Engineer: How does a nanobody grip a helical surface where hydrophobic side chains lie among glutamates and glutamines? The target is a Streptococcus DNA-binding helix-turn-helix protein.

Target sequence: MNRLQELRKKNGDTQKTLAELLGVSEMTISRWEKETELKIKYEYLQKLAEHFKVSIGQLLGITNYEIENTSDNTHEDIDHKRFSKGLDKIFSLTGYTSQEELISSLTQSLNPEKFAENFISENSSLTQEELHERYSEAVEQQVQQILGELSILSIALSYLNDEASELLTIFFFLSDDEREKLLEIARVFSQNK

Starting nanobody: QVQLVETGGGLVQAGGSLRLSCVASGGTIRILDGGWFRQAPGKERDFVAGIYWNGAITYYQDSVKGRFTISRDNAKNTVYLQMNSLKPEDTAVYYCKALVLDLSSFTVVPGVWGRGTLVTVSS

Co-folded model of the target and the binder:
Amino acid sequence: MNRLQELRKKNGDTQKTLAELLGVSEMTISRWEKETELKIKYEYLQKLAEHFKVSIGQLLGITNYEIENTSDNTHEDIDHKRFSKGLDKIFSLTGYTSQEELISSLTQSLNPEKFAENFISENSSLTQEELHERYSEAVEQQVQQILGELSILSIALSYLNDEASELLTIFFFLSDDEREKLLEIARVFSQNK
Amino acid sequence: QVQLVETGGGLVQAGGSLRLSCVASGGTIRILDGGWFRQAPGKERDFVAGIYWNGAITYYQDSVKGRFTISRDNAKNTVYLQMNSLKPEDTAVYYCKALVLDLSSFTVVPGVWGRGTLVTVSS
Repeated sequence: MNRLQELRKKNGDTQKTLAELLGVSEMTISRWEKETELKIKYEYLQKLAEHFKVSIGQLLGITNYEIENTSDNTHEDIDHKRFSKGLDKIFSLTGYTSQEELISSLTQSLNPEKFAENFISENSSLTQEELHERYSEAVEQQVQQILGELSILSIALSYLNDEASELLTIFFFLSDDEREKLLEIARVFSQNK
Repeated sequence: QVQLVETGGGLVQAGGSLRLSCVASGGTIRILDGGWFRQAPGKERDFVAGIYWNGAITYYQDSVKGRFTISRDNAKNTVYLQMNSLKPEDTAVYYCKALVLDLSSFTVVPGVWGRGTLVTVSS
């Protein structure tokens, strides 16, 4: 369970206050508080962490408040270091040489040509402008999802040992079929304990 | 703050050509989707062309099909509009619009507009 509601109540905020801070609806805040994992884009994580005066790791429930609240560093500096450290692990483990290469690879796996074909057939009455705008919105949503997941992975890796970091990174970049096969093996090991 | 900069506008005779460029400022800013719009005096802003991130899909308003070509160069972070066989009715302020990715904060910003560049086609 994520810590958004706990921190909101401790800070004396309403859902309305947070919605106004982030430029989202109160329903969006309510939905985020009910989720097991807070999978939102880095910009929102930064704004919430700054507002609550905690690190992103503390916001996500990954780390202890007391460790991250040292007087020598701002929470913003800690978040930057953690994110950078995790991203460096991803590059080291995957072999990607730039953020552009990484993002390009992740967005290409969504098969944008097939997505576009299905989208056009489902919306055949739209003008070219309407198709472009709706397709741009869909791309935005898909990219935001990927960036949110990548941001959470990067922060998590910064707290993990090398073995756990390697496993989690490998799993993140596997196809759905490969992930399923890996989980089948892992479940066998887990059950034999 | 993310800004788009259009260049390449100017005065050209009918039948002539111009190439517009749209560049997102900053080393960490990337254009995901790009498009061109235009606004003639006294008219509403009108869609001209659009292009997807990998260049695989392009969109054109019917009135410019075959005359205008949208393209992109990801290495230069630039979207282009090649305008051939220009007509006086193509006279307008041309605006770049983009869906933009900021790699430094992993932020996606929809609906970023440039300030526009004037294209005048004389008869």

Analyst: It has to cover nonpolar patches without leaving buried polar groups unpaired. Structures and outcomes here are computed rather than measured, with each mutation's effect inferred from a predicted interface. Numbering is sequential along each chain, and mutations are always the binder's.

Engineer: Would you keep R30I+L99R+L103A or drop it?

Analyst: Drop it; predicted binding suffers. R30I removes a salt bridge to target E100, and L103A shortens a side chain resting on target Q99 and E100. Arginine at 99 might have paired with target E140, which the leucine touches, but no reliable pose emerges to show that.

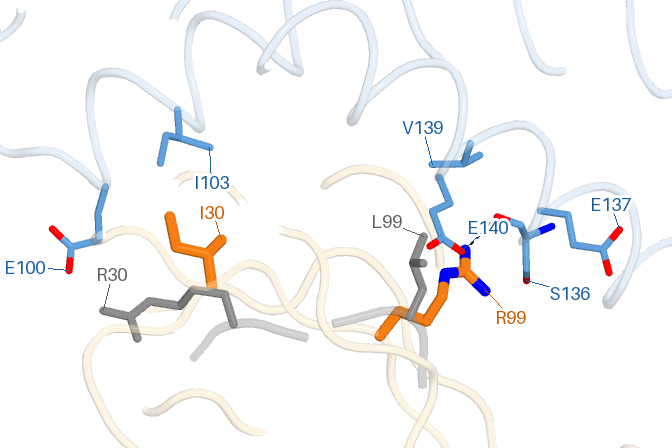
L99R and R30I near target E100 and E140, with old side chains gray, new ones orange and target residues blue. Each close-up shows one of several predicted models, with close polar atoms joined by dashes; some don't hold up in repeat predictions, and the text doesn't count them.

Engineer: True or false: G50Y+Y52H+T58H would boost affinity.

Analyst: False; predicted affinity falls sharply. Binder Y52 lies against target P112 and Y135, while G50 and T58 only graze target H132 and Q128. A ring replacing glycine may crowd the interface, though the new pose is uncertain.

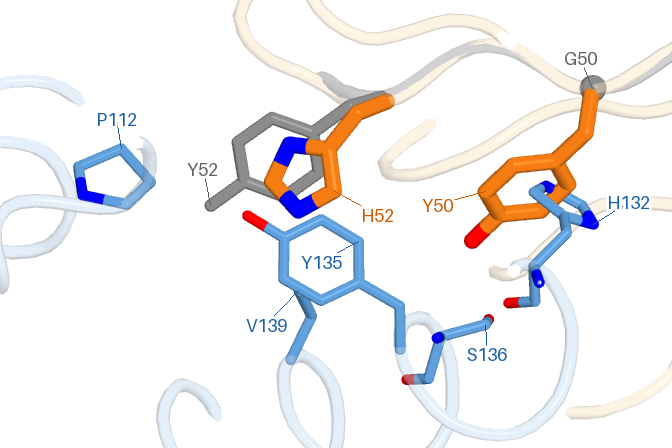
Y52H and G50Y, overlaid on the earlier pose, near target P112, H132 and Y135.

Engineer: Should D33K+L99K+L103F be avoided?

Analyst: Yes, modelled binding drops steeply. The candidate replaces the aspartate that hydrogen-bonds to target S136 and two packing leucines. Its placement is unresolved, but adding positive charge near this acidic surface apparently isn't enough.

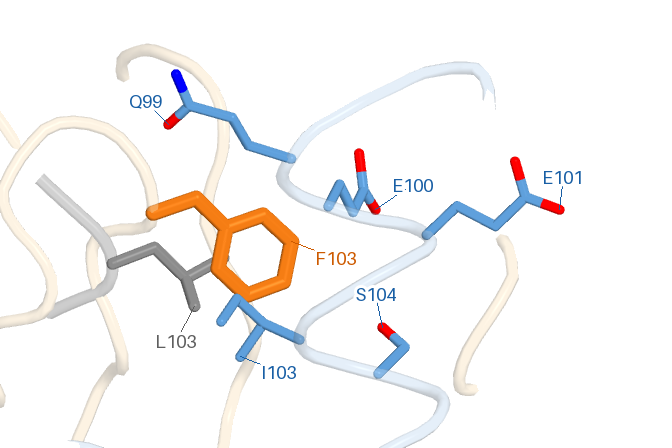
L103F beside target Q99, E100 and I103.

Engineer: After G34L+G50L+L101D, does the nanobody bind more or less avidly?

Analyst: Far less avidly, the prediction suggests. Both glycines skim target H132, where leucines may not fit, and L101D puts a charge near the target's hydrophobic I103 and L147. Without a dependable pose, either explanation is tentative.

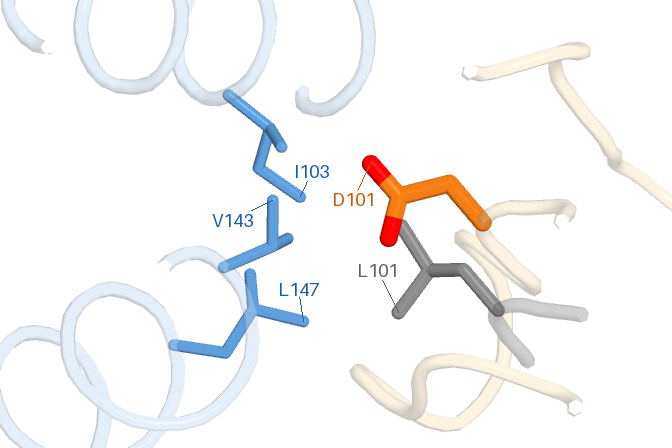
L101D near target I103, V143 and L147.

Engineer: Summarise the binding consequence of I57L+L99F+L103I.

Analyst: Reduced predicted binding. The original side chains meet target A116, E140 and the Q99/E100 pair, respectively. All three stay hydrophobic, so shape probably matters, although their new contacts can't be assigned.

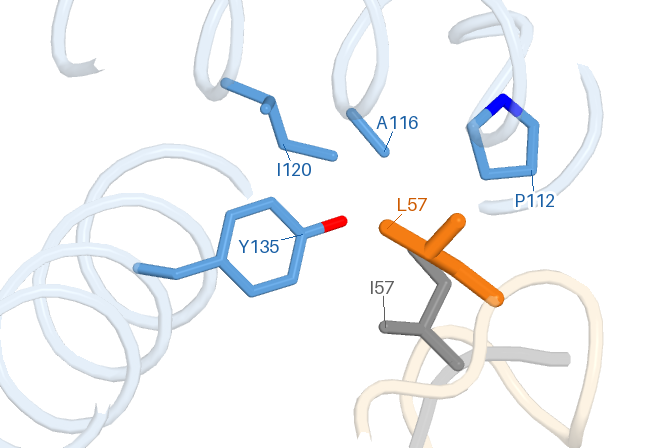
I57L near target A116, I120 and Y135.

Engineer: Is G34K+G35S one to keep or drop?

Analyst: Drop it; computed binding suffers badly, and no clear pose forms. Both glycines lightly touch target H132. Side chains there could obstruct its approach or distort the nanobody's backbone.

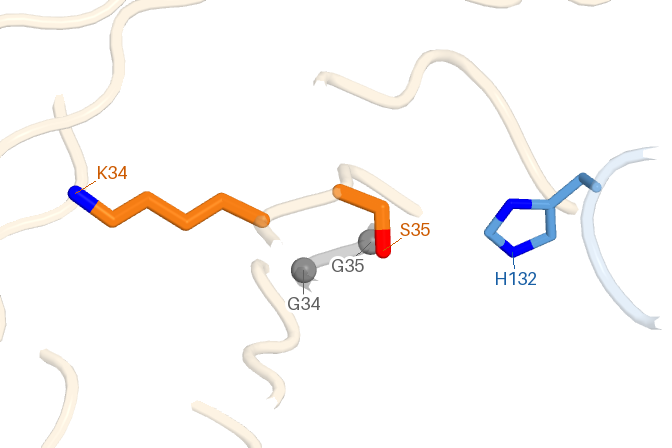
G34K and G35S beside target H132.

Engineer: True or false: L103P+P110V would raise affinity.

Analyst: False; expected affinity goes down. Binder L103 rests on target Q99 and E100, and binder P110 on target E140. Adding one proline and removing another could reshape CDR3, but the resulting geometry is uncertain.

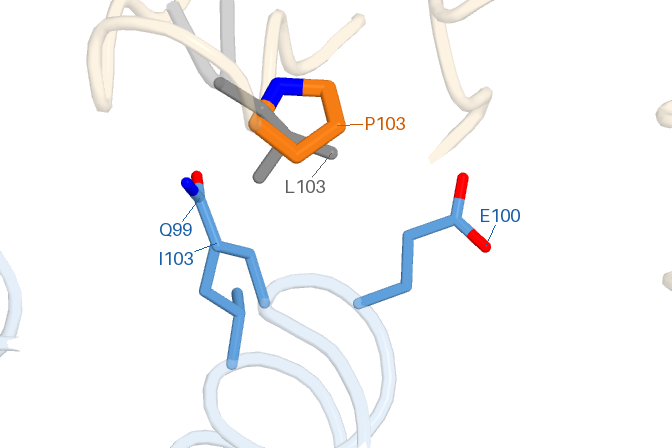
L103P near target Q99, E100 and I103.

Engineer: Should we avoid G50H+P110K?

Analyst: Yes, predicted binding drops. Histidine adds bulk near target H132, and a flexible lysine replaces the proline lying on target E140. There is no trustworthy pose to support a compensating salt bridge.

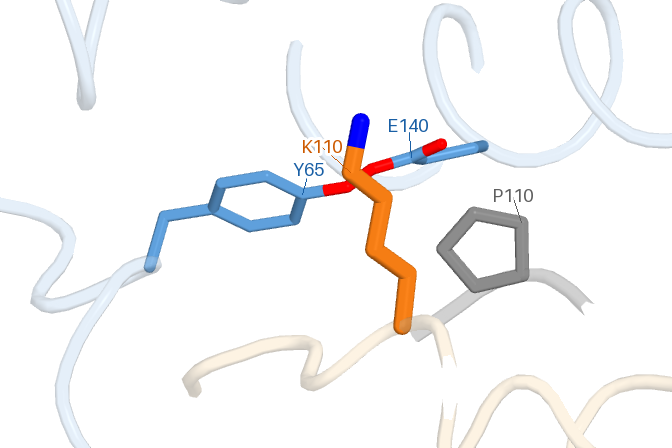
P110K with target Y65 and E140.

Engineer: Does Y52L+L99Q+S105T bind more or less avidly?

Analyst: Much less, by prediction, with no settled arrangement. The ring against target P112 and Y135 disappears, and the leucine on target E140 turns polar. Binder S105 has no stable contact, making the other two mutations likelier causes.

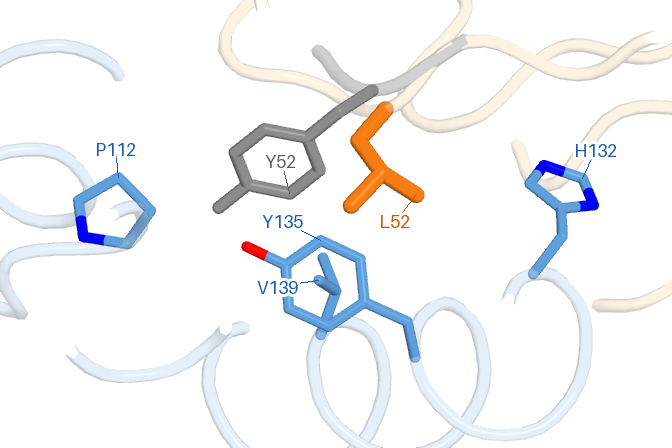
Y52L, overlaid on the earlier pose, near target P112 and Y135.

Engineer: What is the consequence of D33S+S105G+F106L?

Analyst: Weaker modelled binding. Binder F106 sits among target F83, L87, L147 and L150, and leucine is smaller. Serine may lose the aspartate's hydrogen bond to target S136, while glycine may loosen CDR3. The pose is too uncertain to separate these effects.

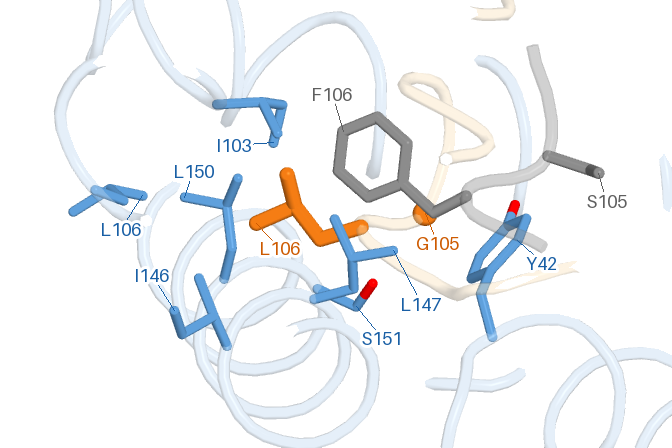
F106L and S105G, overlaid on the earlier pose, near target I103, L147 and L150.

Engineer: Would you keep I51V+Y52F+T58F?

Analyst: No; predicted binding suffers, so the start remains the best design so far. Position 52 keeps its ring but loses a hydroxyl, while binder I51 and T58 originally just brush target H132 and Q128. Those contacts don't explain the loss, and the new ones are unresolved.

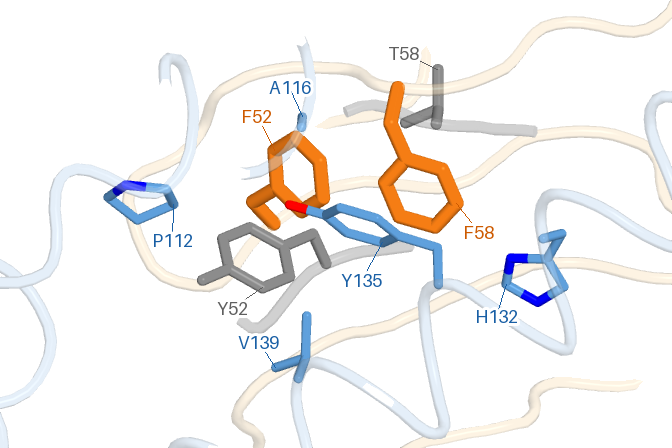
Y52F and T58F with target P112, H132 and Y135.

Engineer: True or false: D33L+Y59H+F106L would boost affinity.

Analyst: True, predicted affinity rises, and this becomes the best design so far. Binder L33 trades a hydrogen bond for packing on target Y135, S136 and V139, plausibly suiting that largely nonpolar patch. Binder H59 makes the opposite trade, exchanging tyrosine's broad packing for a hydrogen bond to target Q128. Binder L106 keeps target F83 and reaches I103 but leaves L87, L147 and L150, while binder W53 gains target V143. F106L also appears in a losing candidate, and no single mutation can take the credit.

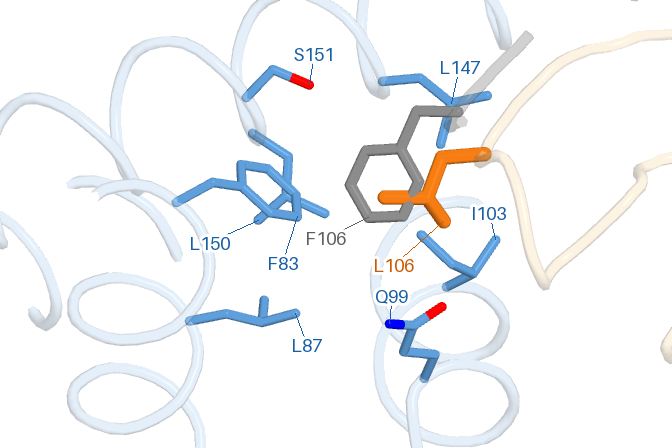
F106L among target F83, L87, I103 and L147.

Engineer: With L32V+L99F added, is binding more or less avid?

Analyst: Far less avid in the prediction. Valine shortens the side chain reaching target V143, and phenylalanine enlarges the one against target V139 and E140. No convincing pose results, but both candidates carrying L99F lose, hinting that leucine fits better.

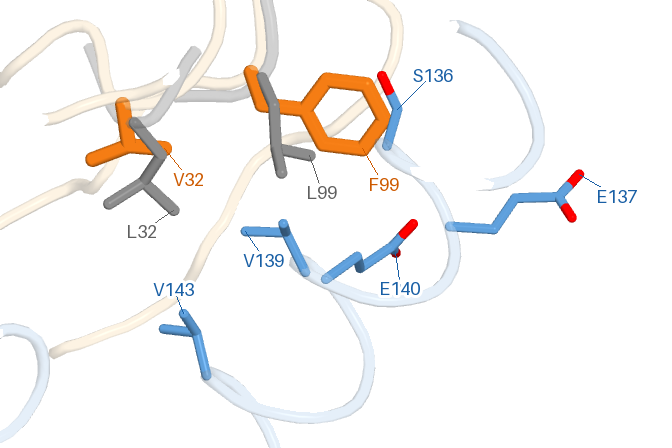
L99F and L32V, overlaid on the earlier pose, near target V139, E140 and V143.

Engineer: Summarise the effect of W53E+I57F+S104E.

Analyst: Enhanced predicted binding, so all three carry forward. Where isoleucine meets only target A116, binder F57 spans A116, I120 and Y135. Binder E104 grazes target Q99, where serine had no steady partner. Yet W53E gives up packing on target T107, L110, P112, V139 and V143 and holds no lasting contact. The new ring may offset that loss, though its contribution isn't isolated.

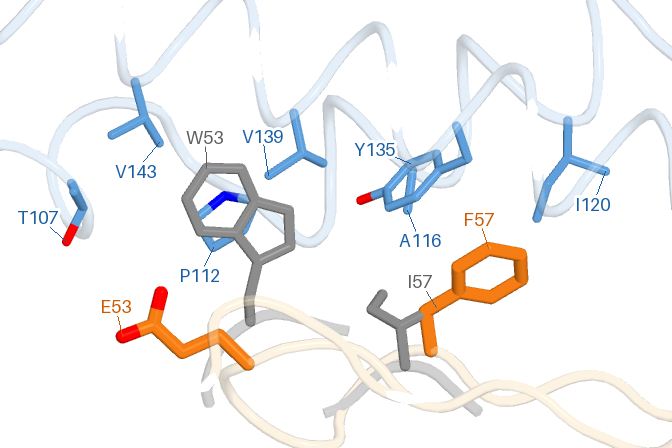
W53E and I57F with target P112, A116, I120, Y135 and V139.

Engineer: Should R30Y+F57Y be avoided?

Analyst: Yes, computed binding drops. Position 30 swaps a hydrogen bond to target S104 for packing on target E100 and I103. Binder Y57 keeps target A116 and I120 but loses Y135, perhaps because its hydroxyl suits that patch poorly. Binder L103 also loses target E100, and binder L106 shifts from target I103 to F83.

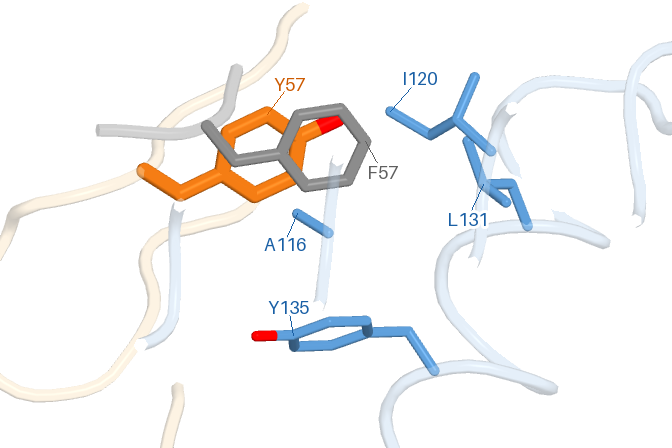
F57Y near target A116, I120, L131 and Y135.

Engineer: After N54R+F57W+L101M, is binding tighter or looser?

Analyst: Looser, according to the prediction, despite several added contacts. Binder R54 reaches target Q108, M101 settles onto target I103 and L147, and R30 packs against target S104. However, binder W57 gains target P112 and E113 while leaving I120, and binder F37 loses target H132. Those losses may outweigh the gains.

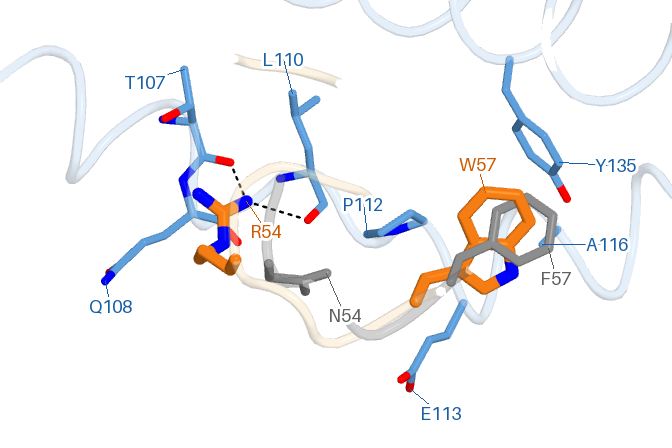
F57W and N54R near target Q108, P112, E113 and A116.

Engineer: Keep or drop L33I+G34S+G50I?

Analyst: Drop it; predicted binding falls heavily, leaving no credible pose. Isoleucine moves the branch point of the side chain on target S136 and V139. Both glycines near target H132 also gain side chains, again suggesting limited room there.

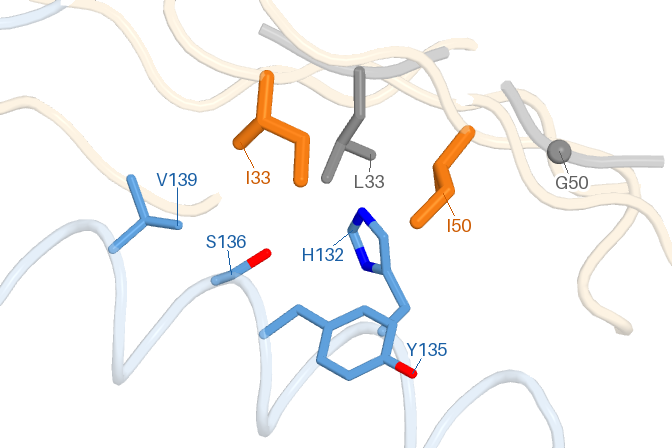
L33I and G50I near target H132, S136 and V139.

Engineer: True or false: Y52G+V108I would increase affinity.

Analyst: True, modelled affinity goes up, and both mutations stay. Binder I108 keeps valine's partners, target E140, V143 and Q144, and may fill that space better. Y52G sacrifices a hydrogen bond to target H132 and packing on Y135. Meanwhile binder L32 gains target V139 and binder F57 gains target L131, though binder P110 loses target E140. Removing the ring may let its neighbours settle closer.

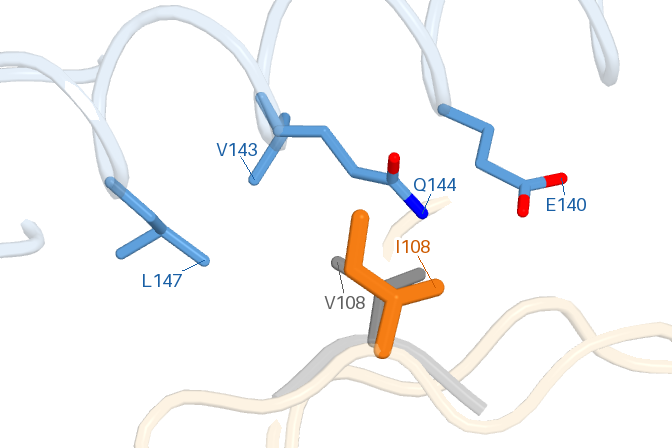
V108I beside target E140, V143 and Q144.

Engineer: Which design is best overall?

Analyst: The one carrying D33L+Y52G+W53E+I57F+Y59H+S104E+F106L+V108I. It is predicted to bind far better than the start, with moderate confidence in its interface.

Final sequence: QVQLVETGGGLVQAGGSLRLSCVASGGTIRILLGGWFRQAPGKERDFVAGIGENGAFTHYQDSVKGRFTISRDNAKNTVYLQMNSLKPEDTAVYYCKALVLDLESLTIVPGVWGRGTLVTVSS

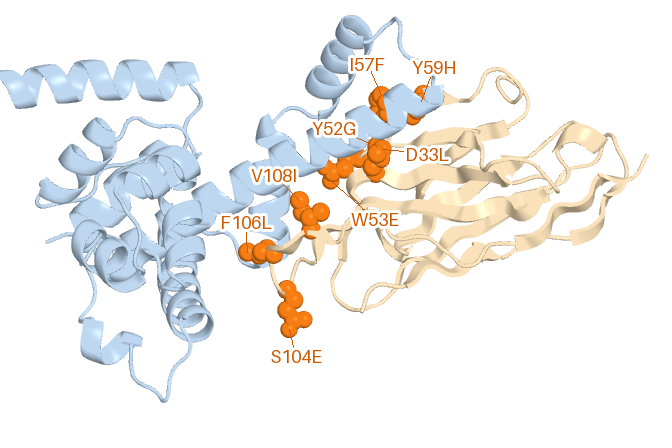
The whole final complex, with the target pale blue, the binder pale orange and side chains that differ from the start as orange spheres.

Engineer: So what does this target want from a binder?

Analyst: The predictions favor aliphatic side chains along the target helix from H132 to L147, supplied by binder L32, L33, L99, L106 and I108. Binder L103 covers target E100 and I103. At binder position 57 they favor phenylalanine, which spans target A116, I120, L131 and Y135, while framework F37 and F47 lie against target H132.

Hydrogen bonds complete the interface: binder R30 to target S104 and T107, binder H59 to target Q128 and H132, and backbone bonds linking binder L103 and E104 to target Q99. Binder D46 remains close to target E129, a possible repulsion.

The predictions argue against adding side chains at binder G34 and G50, replacing L99 or L103, or using tyrosine or tryptophan at 57. Large rings at 52 and 53 appear dispensable in the final setting. Because every candidate combines mutations, these are preferences inferred from combinations, and they point to well-fitted hydrophobic packing with room left around target H132.